The target was a FecR protein domain-containing protein from Hyphomicrobiales, possibly a single domain of it, with the sequence: MPMRILTLMPAFAWFLAIAPSAAMAQQVNGCVQSELTNPARVVYTCEGGLVLEAEAAAAFDIGSGSQGRPQSAELSGKGVLVEVEPGSGPFQILTPQAIAAVRGTVYAVDVEDAVTSVFVVRGEVGVSRPNGSEAVALAPGEGVTVTTGEPLVVKRWPQEKVDRLLARFAR

The starting design was an 85-residue minibinder with the sequence: DDDDDDDDEFERVRRALQRILFRLYFQNPDEETFMRQLRRALGDNDSGLYERFLEMYRRLQNNDDDISFRELMRIFRELMREFRQ

The two are predicted to dock like this:
Amino acid sequence: MPMRILTLMPAFAWFLAIAPSAAMAQQVNGCVQSELTNPARVVYTCEGGLVLEAEAAAAFDIGSGSQGRPQSAELSGKGVLVEVEPGSGPFQILTPQAIAAVRGTVYAVDVEDAVTSVFVVRGEVGVSRPNGSEAVALAPGEGVTVTTGEPLVVKRWPQEKVDRLLARFAR
Amino acid sequence: DDDDDDDDEFERVRRALQRILFRLYFQNPDEETFMRQLRRALGDNDSGLYERFLEMYRRLQNNDDDISFRELMRIFRELMREFRQ
């Protein structure tokens, strides 16, 4: 009976491990961009606990910053919800009608028909004209509507108005 | 000297300082810009106010205190009453 010796072939399959491409999320000025639905929104998650949540149709541009996160953003249409971590420093939204500047807040800014509306959920917001004049301060539950040539009047917004605005950001 | 003229100058300076304080709290100017605005508002008149405002600047830059803007305005009004005397 001839016994055949089984020759083991060494298969050196040097698998080049295809390193999964690190799917690096897109960064915009030190913020990671992602998308939400219901309603459609773009979220910018930035260093220092800064979160910017813009409506998908918003005309929104994040400004540059020198401290690892943006210190400003421009809004010229639709809305943004902003969260700034307490103690992380100031942040501002610039619109054609207003500057909305904050420390440690949650607030919303909306631009429609050459009118800027600002509403505060938590913290305090300073609102002024683009040149820094006629400044007012808003506390939680308060809002202001800024129209060129009209006085800045701080009001406590009725709940229905608050609900309509915040629903645009699933709040 | 007319007391009315002194009151008008005080109010002009008070309003200028209030605007400077608003910018400090919400817009975080660099120290050089803040000090230049402060000197312009005060002129050569009062190193006591200058030092008090510089202290506020440094306190807000350290960001260890959650002072509200309303509380800051209360402190400012009290400070202005002190310096009117």
């Amino acid at each position: 009976m001839p016994m055949r010796i089984l020759t083991l072939m060494p298969a050196f399959a040097w698998f080049l491990a295809i390193a999964p491409s690190a799917a690096m999320a897109q960064q915009v000025n030190g913020c990671v961009q992602s998308e939400l639905t219901n309603p459609a929104r773009v979220v910018y998650t930035c260093e220092g606990g800064l979160v910017l949540e813009a409506e998908a149709a918003a005309a929104f541009d994040i400004g540059s910053g020198s401290q690892g996160r943006p210190q400003s953003a421009e809004l010229s249409g639709k809305g943004v919800l902003v969260e700034v971590e307490p103690g992380s420093g100031p942040f501002q939204i610039l619109t054609p009608q207003a500057i909305a500047a904050v420390r440690g807040t949650v607030y919303a800014v909306d631009v429609e028909d050459a009118v800027t509306s600002v509403f505060v959920v938590r913290g305090e917001v300073g609102v002024s004209r683009p040149n820094g004049s006629e400044a007012v301060a808003l506390a939680p539950g308060e809002g202001v509507t800024v129209t060129t040539g009209e006085p800045l009047v701080v009001k406590r917004w009725p709940q229905e108005k608050v609900d309509r605005l915040l629903a645009r950001f699933a709040r | 000297d007319d007391d009315d003229d002194d009151d008008d100058e005080f109010e002009r300076v008070r309003r200028a300082l209030q605007r400077i304080l608003f910018r400090l709290y919400f817009q975080n100017p660099d120290e050089e810009t803040f000090m230049r605005q402060l000197r312009r508002a005060l002129g050569d008149n009062d190193s006591g106010l200058y030092e008090r405002f510089l202290e506020m600047y440094r306190r807000l830059q350290n960001n260890d205190d959650d002072i509200s803007f309303r509380e800051l305005m209360r402190i400012f009004r009290e400070l202005m009453r002190e310096f009117r005397q």

The site on the target comprised the strand residues Gln92, Ile99, Ala101, Val102, Val125, Gly126, Ser128, Ala135, Val136 and Ala137, many of them small or nonpolar, and the loop residues Pro90, Arg103, Glu124, Gly132, Ser133 and Glu134. All structures and binding outcomes were computed, and none was measured.

Each candidate was made by mutating the working design, the best binder up to that point, and was compared with it. Initially this was the starting design, which could not be placed on the target with confidence.

## Candidate 1

The verdict on Tyr25 to Glu with Phe69 to Arg was reduced predicted binding. Aromatic residues in helices 1 and 4 both became charged. Neither design had a reliable binding mode, so contacts could not explain the loss, and the two effects could not be separated.

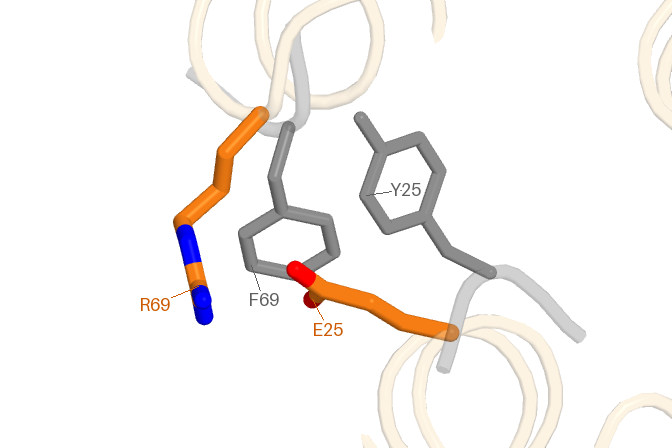
Tyr25 to Glu and Phe69 to Arg, with the old binder overlaid on the new pose: old side chains are gray and new ones orange, and no target residue (blue in close-ups) is near enough to draw. Throughout, dashed lines are the polar contacts of just the one model drawn; the text counts only contacts that most of the models share.

## Candidate 2

Had Arg52 to Gln been adopted, the target would have been held about equally tightly, by prediction. The mutation removed a positive charge from helix 3, and the glutamine found no consistent partner on the target. It was not retained.

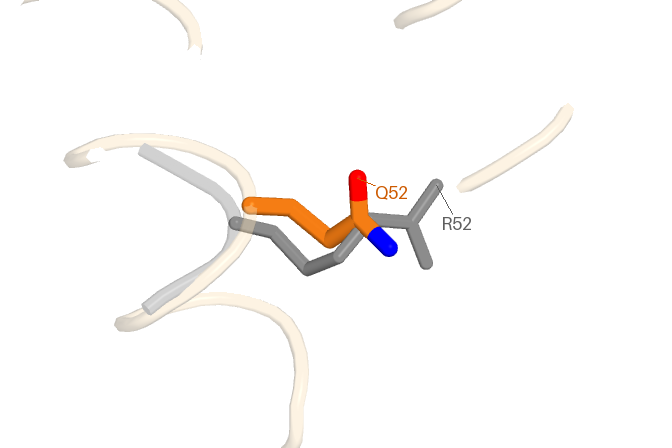
Arg52 to Gln, with no target residue near enough to draw.

## Candidate 3

The predicted change in binding for Tyr25 to Asp was a decrease. Here an acidic residue replaced the helix 1 tyrosine with no accompanying mutation, suggesting that the ring was useful or the charge unwelcome. Both poses were too uncertain to say which.

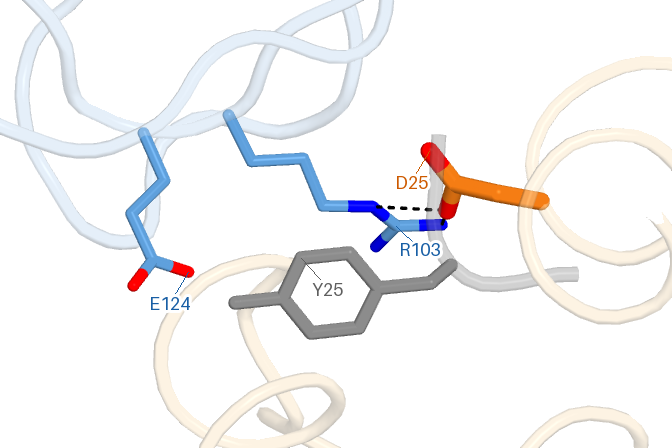
Tyr25 to Asp, beside target Arg103 and Glu124.

## Candidate 4

Under Phe26 to Leu, the computed affinity moved downward. Leucine kept this helix 1 position nonpolar but was smaller and lacked the flat ring. Hydrophobicity alone therefore seemed insufficient, although no dependable contacts were available to support that reading.

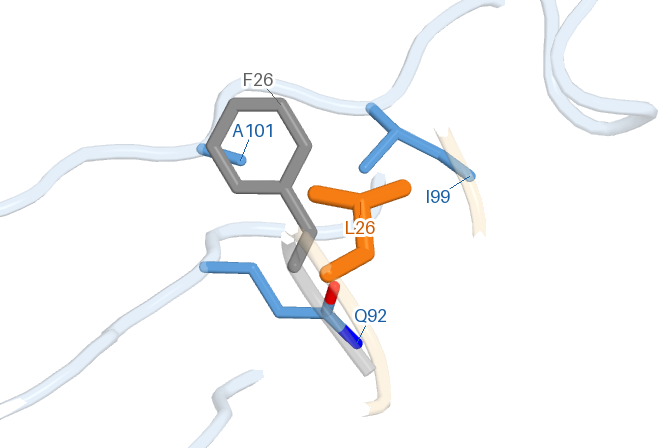
Phe26 to Leu, with the old binder overlaid on the new pose, near target Gln92, Ile99 and Ala101.

## Candidate 5

The consequence of Phe22 to Ile was strengthened binding in the model. The binder now took up a defined position, with Ile22 of helix 1 resting against target Ala135 and Val136. A compact, branched side chain may have fitted this strand more closely than the larger ring could. This candidate became the working design.

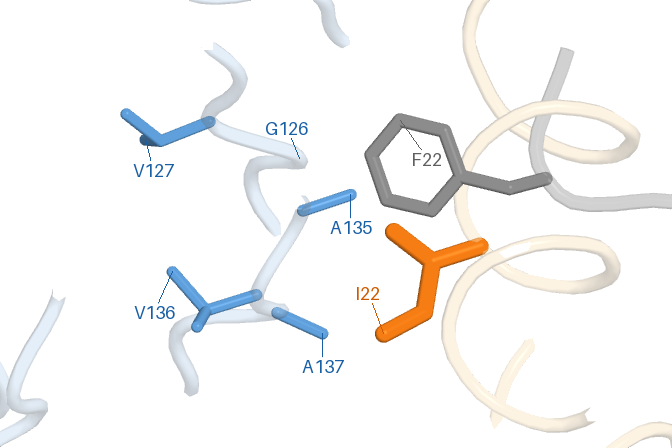
Phe22 to Ile, near target Gly126, Val127, Ala135, Val136 and Ala137.

## Candidate 6

Phe69 to Leu was predicted to render the binder far less potent at binding the target than the working design. From helix 4, Phe69 had lain against target Glu124 and Ala137; with leucine, the placement of the binder became uncertain. The reach or breadth of the ring was probably needed there.

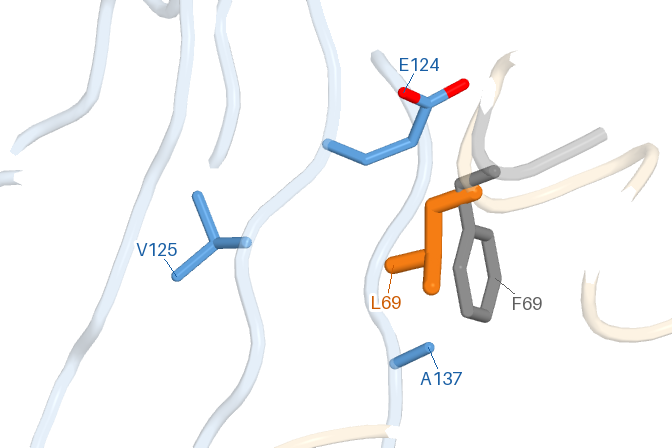
Phe69 to Leu, beside target Glu124, Val125 and Ala137.

## Candidate 7

The verdict on Phe26 to Tyr was greatly reduced predicted binding. Phe26 had nestled among target Ala101, Val102, Glu124, Val125 and Gly126, whereas the tyrosine variant had no reliable pose. Because glycine lacks a side chain, it can leave room for a ring to lie close to a strand. An added hydroxyl may have crowded this space or been buried without a hydrogen-bond partner.

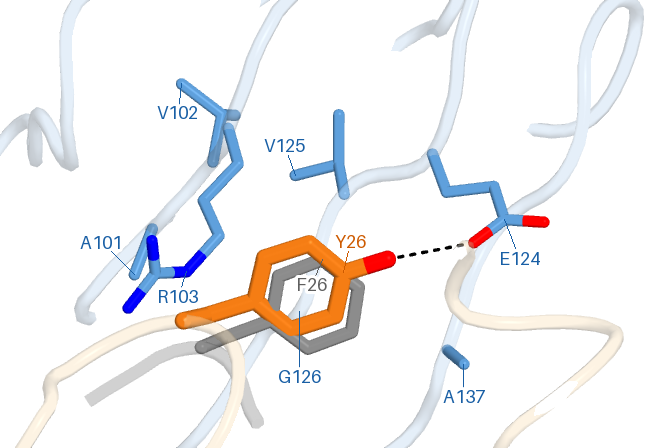
Phe26 to Tyr, among target Ala101, Val102, Glu124, Val125 and Gly126.

## Candidate 8

Had Ile22 to Met and Phe26 to Tyr been adopted together, the modelled hold on the target would have been far weaker. Neither the packing of Ile22 against target Ala135 and Val136 nor that of Phe26 around target Gly126 had a clear replacement, as the pose became doubtful. Tyrosine alone had already caused a large loss, so the effect of methionine remained unknown, beyond its failure to compensate.

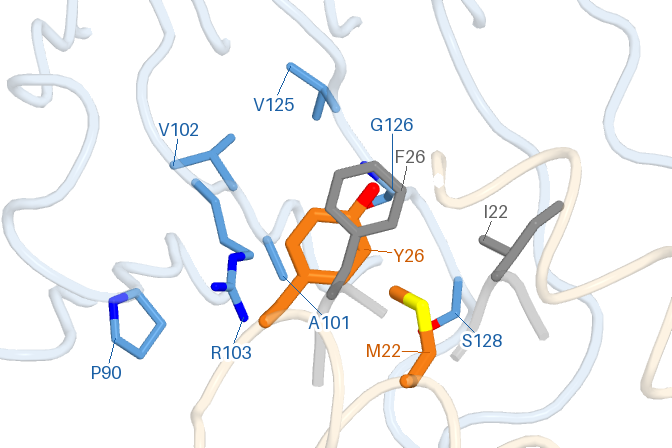
Ile22 to Met and Phe26 to Tyr, near target Pro90, Ala101, Val102, Val125, Gly126 and Ser128.

## Candidate 9

For Phe26 to Thr, the computed change in binding was a decrease, and the binder again lacked a well-defined position. Threonine, small and partly polar, probably could not cover the target patch around Ala101 and Gly126 as the ring had. Together with leucine and tyrosine, it pointed to a preference for an unsubstituted aromatic ring.

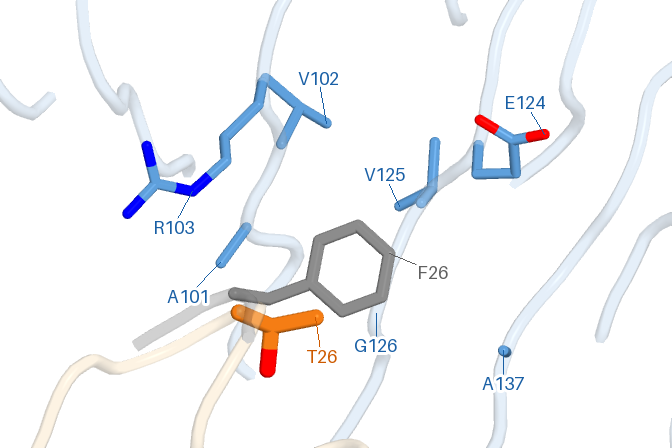
Phe26 to Thr, with the variant overlaid on the earlier pose, among target Ala101, Val102, Glu124, Val125 and Gly126.

## Candidate 10

Under Asp30 to Ser and Asp64 to Gly, predicted affinity moved upward. Neither position, one in a loop and the other in helix 3, engaged the target consistently before or after. However, binder Asp65 gained a salt bridge to target Arg103, while binder Phe69 lost its contact with target Glu124. Glycine may have let the neighbouring aspartate reorient, but neither mutation was tested alone. Both were carried forward.

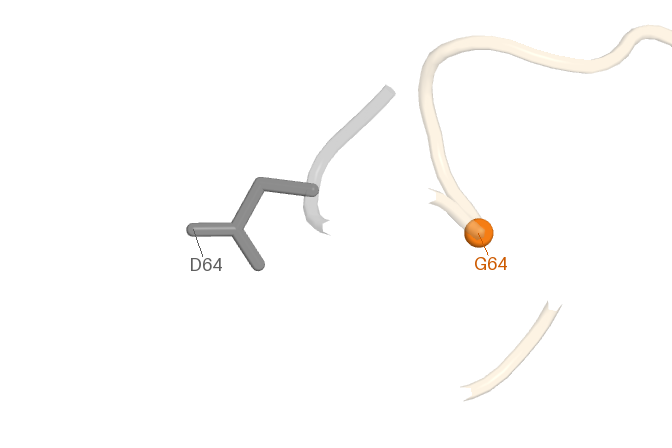
Asp64 to Gly, with no target residue close enough to appear.

## Candidate 11

The consequence of Asn28 to Gly was essentially preserved binding in the model. This loop position had no persistent target contact in either form. Elsewhere, binder Phe69 regained target Glu124, and binder Arg19 lost a hydrogen bond to the backbone of target Ser133. These shifts may have been minor or offsetting, and the working design stayed as it was.

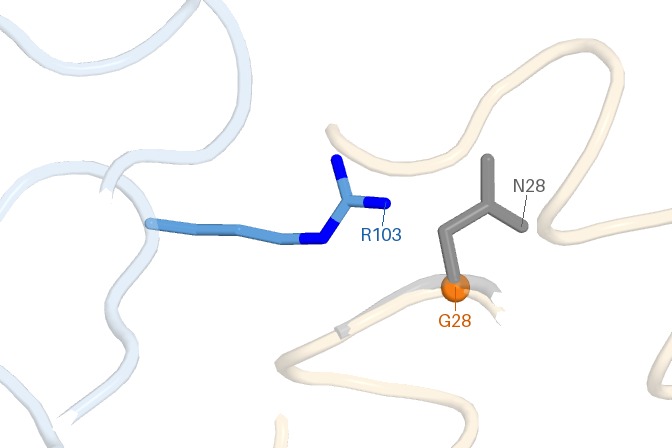
Asn28 to Gly, near target Arg103.

## Candidate 12

Arg23 to His with Gln27 to Leu was predicted to make the design a less potent binder. Histidine lay against target Gly132, as arginine had. Gln27, however, had formed a hydrogen bond to target Ser128, whereas leucine only grazed target Gln92, Ile99 and Ala101. Binder Phe69 and Arg19 showed the same shifts as in candidate 11. Trading a hydrogen bond for marginal packing was a plausible cause, though histidine may also have contributed.

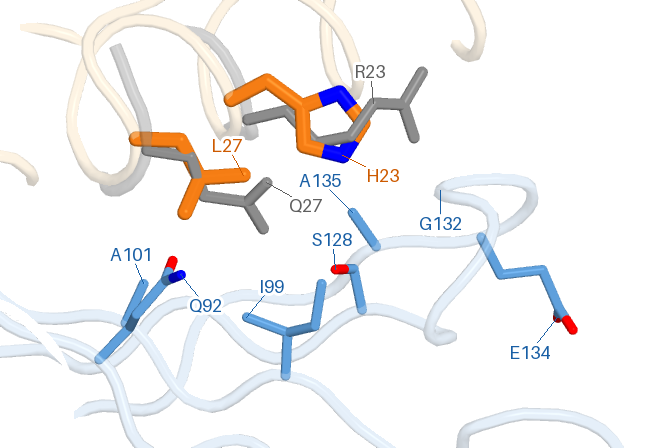
Arg23 to His and Gln27 to Leu, near target Gln92, Ile99, Ala101, Ser128 and Gly132.

## Candidate 13

The verdict on Phe69 to Val was reduced computed binding. The ring had rested on target Ala137, while valine instead met target Glu124, with both packing and a backbone hydrogen bond. These contacts apparently did not make up for the ring, consistent with the earlier loss when leucine occupied this position.

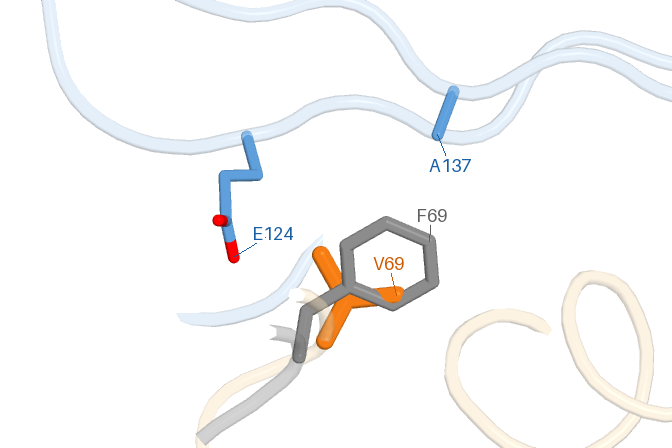
Phe69 to Val, beside target Glu124 and Ala137.

## Candidate 14

Had Phe26 to Tyr been adopted in the design now carrying Ser30 and Gly64, the predicted grip on the target would have been much weaker. The fit of Phe26 against target Ala101, Val102 and Glu124 through Gly126 again gave way to an uncertain pose. The hydroxyl seemed no better tolerated in this background.

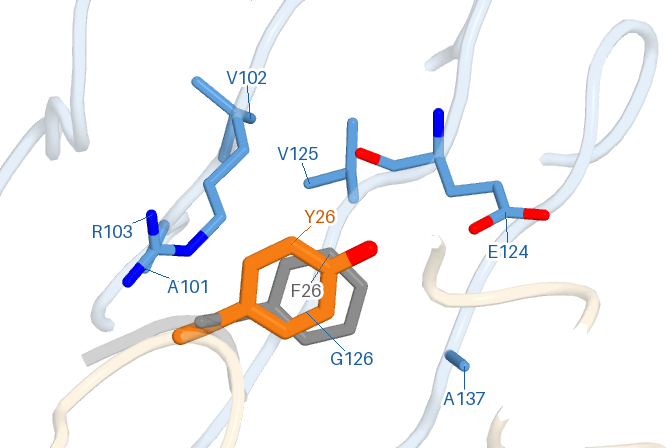
Phe26 to Tyr, with target Ala101, Val102, Arg103, Glu124, Val125, Gly126 and Ala137.

## Candidate 15

The predicted change in binding for Arg23 to Ile was a large increase. Arginine had packed only against target Gly132, and isoleucine added target Ala135. Binder Arg19 gave up Ala135 and gained a hydrogen bond to the backbone of target Gly132, while binder Phe69 again reached target Glu124. A short nonpolar side chain probably suited the glycine and alanine surface better than a long, flexible, charged one. The mutation entered the working design.

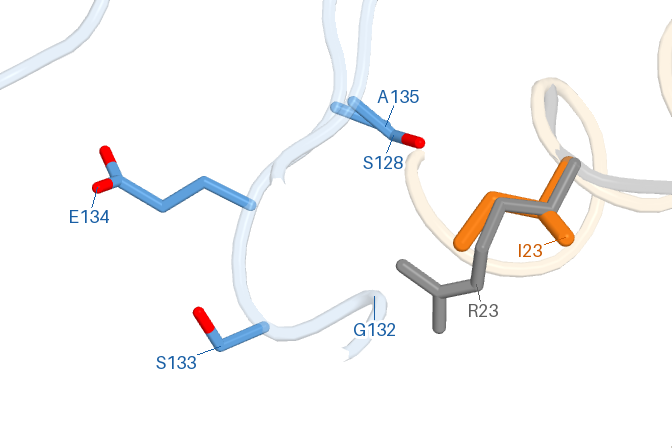
Arg23 to Ile, near target Ser128, Gly132, Ser133, Glu134 and Ala135.

## Candidate 16

Under Arg19 to Thr, modelled affinity moved upward. On helix 1, arginine had hydrogen-bonded to the backbone of target Gly132 and lain along Ser133 and Glu134; threonine sat against target Glu134 and Ala135. Binder Ile23 gained a contact with target Ser128, while binder Phe69 lost target Glu124. The shorter side chain may have let the helix settle more snugly, outweighing the lost hydrogen bond. Thr19 was retained.

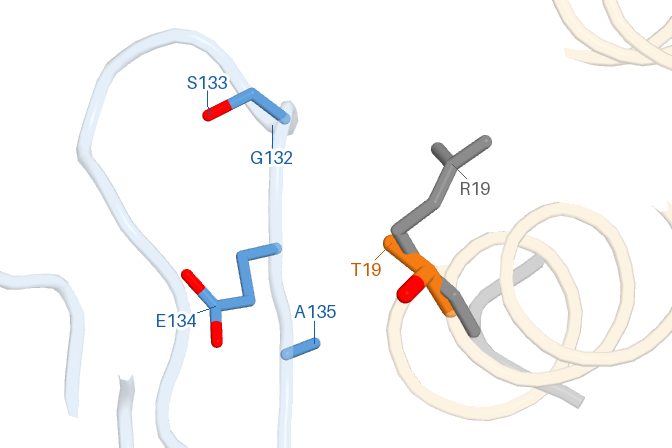
Arg19 to Thr, beside target Gly132, Ser133, Glu134 and Ala135.

## Candidate 17

The consequence of Asn28 to Gly with Ser47 to Gly was that predicted binding stayed about the same. Neither the loop position nor the helix 3 position made a lasting target contact, before or after, which probably explained the tolerance. Neither mutation was kept.

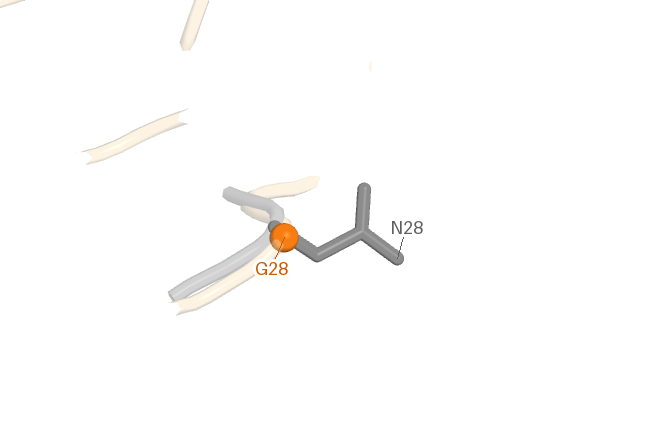
Asn28 to Gly, with no target residue within drawing distance.

## The final design and the preferences of the site

The best design overall was candidate 16, with the sequence: DDDDDDDDEFERVRRALQTILIILYFQNPSEETFMRQLRRALGDNDSGLYERFLEMYRRLQNNGDDISFRELMRIFRELMREFRQ

It carried Arg19 to Thr, Phe22 to Ile, Arg23 to Ile, Asp30 to Ser and Asp64 to Gly. Its interface was modelled with confidence, and it was predicted to bind far better than the starting design.

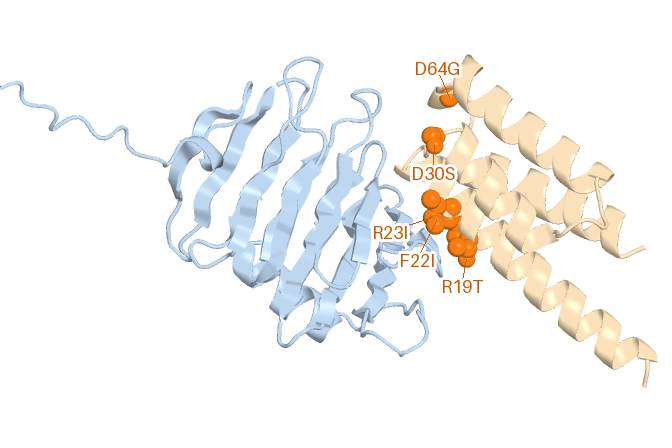
The final complex, with the target pale blue, the binder pale orange and the side chains that differ from the start as orange spheres.

The predictions favored an interface carried mainly by helix 1, with compact, branched side chains at binder positions 19, 22 and 23. Threonine and two isoleucines converged on target Ala135, and each outperformed a bulkier predecessor. Binder position 26 called for phenylalanine over the target patch around Ala101 and Gly126, and position 69 for another against target Ala137.

Polar contacts accompanied this packing. Binder Gln27 hydrogen-bonded to target Ser128 and lay against target Ile99. Target Arg103 received packing and a backbone hydrogen bond from binder Tyr25, and a salt bridge from binder Asp65. The evidence for keeping these three was less direct: Tyr25 was varied only in the starting design, Gln27 only in a pair, and Asp65 never.

The predictions disfavored tyrosine, leucine or threonine at binder position 26, smaller aliphatic residues at 69 and acidic residues at 25, while the mutations at 28, 47 and 52 made little difference. Overall, they favored closely fitted, largely nonpolar side chains over the small residues of the target strands, with polar partners for its Ser128 and Arg103.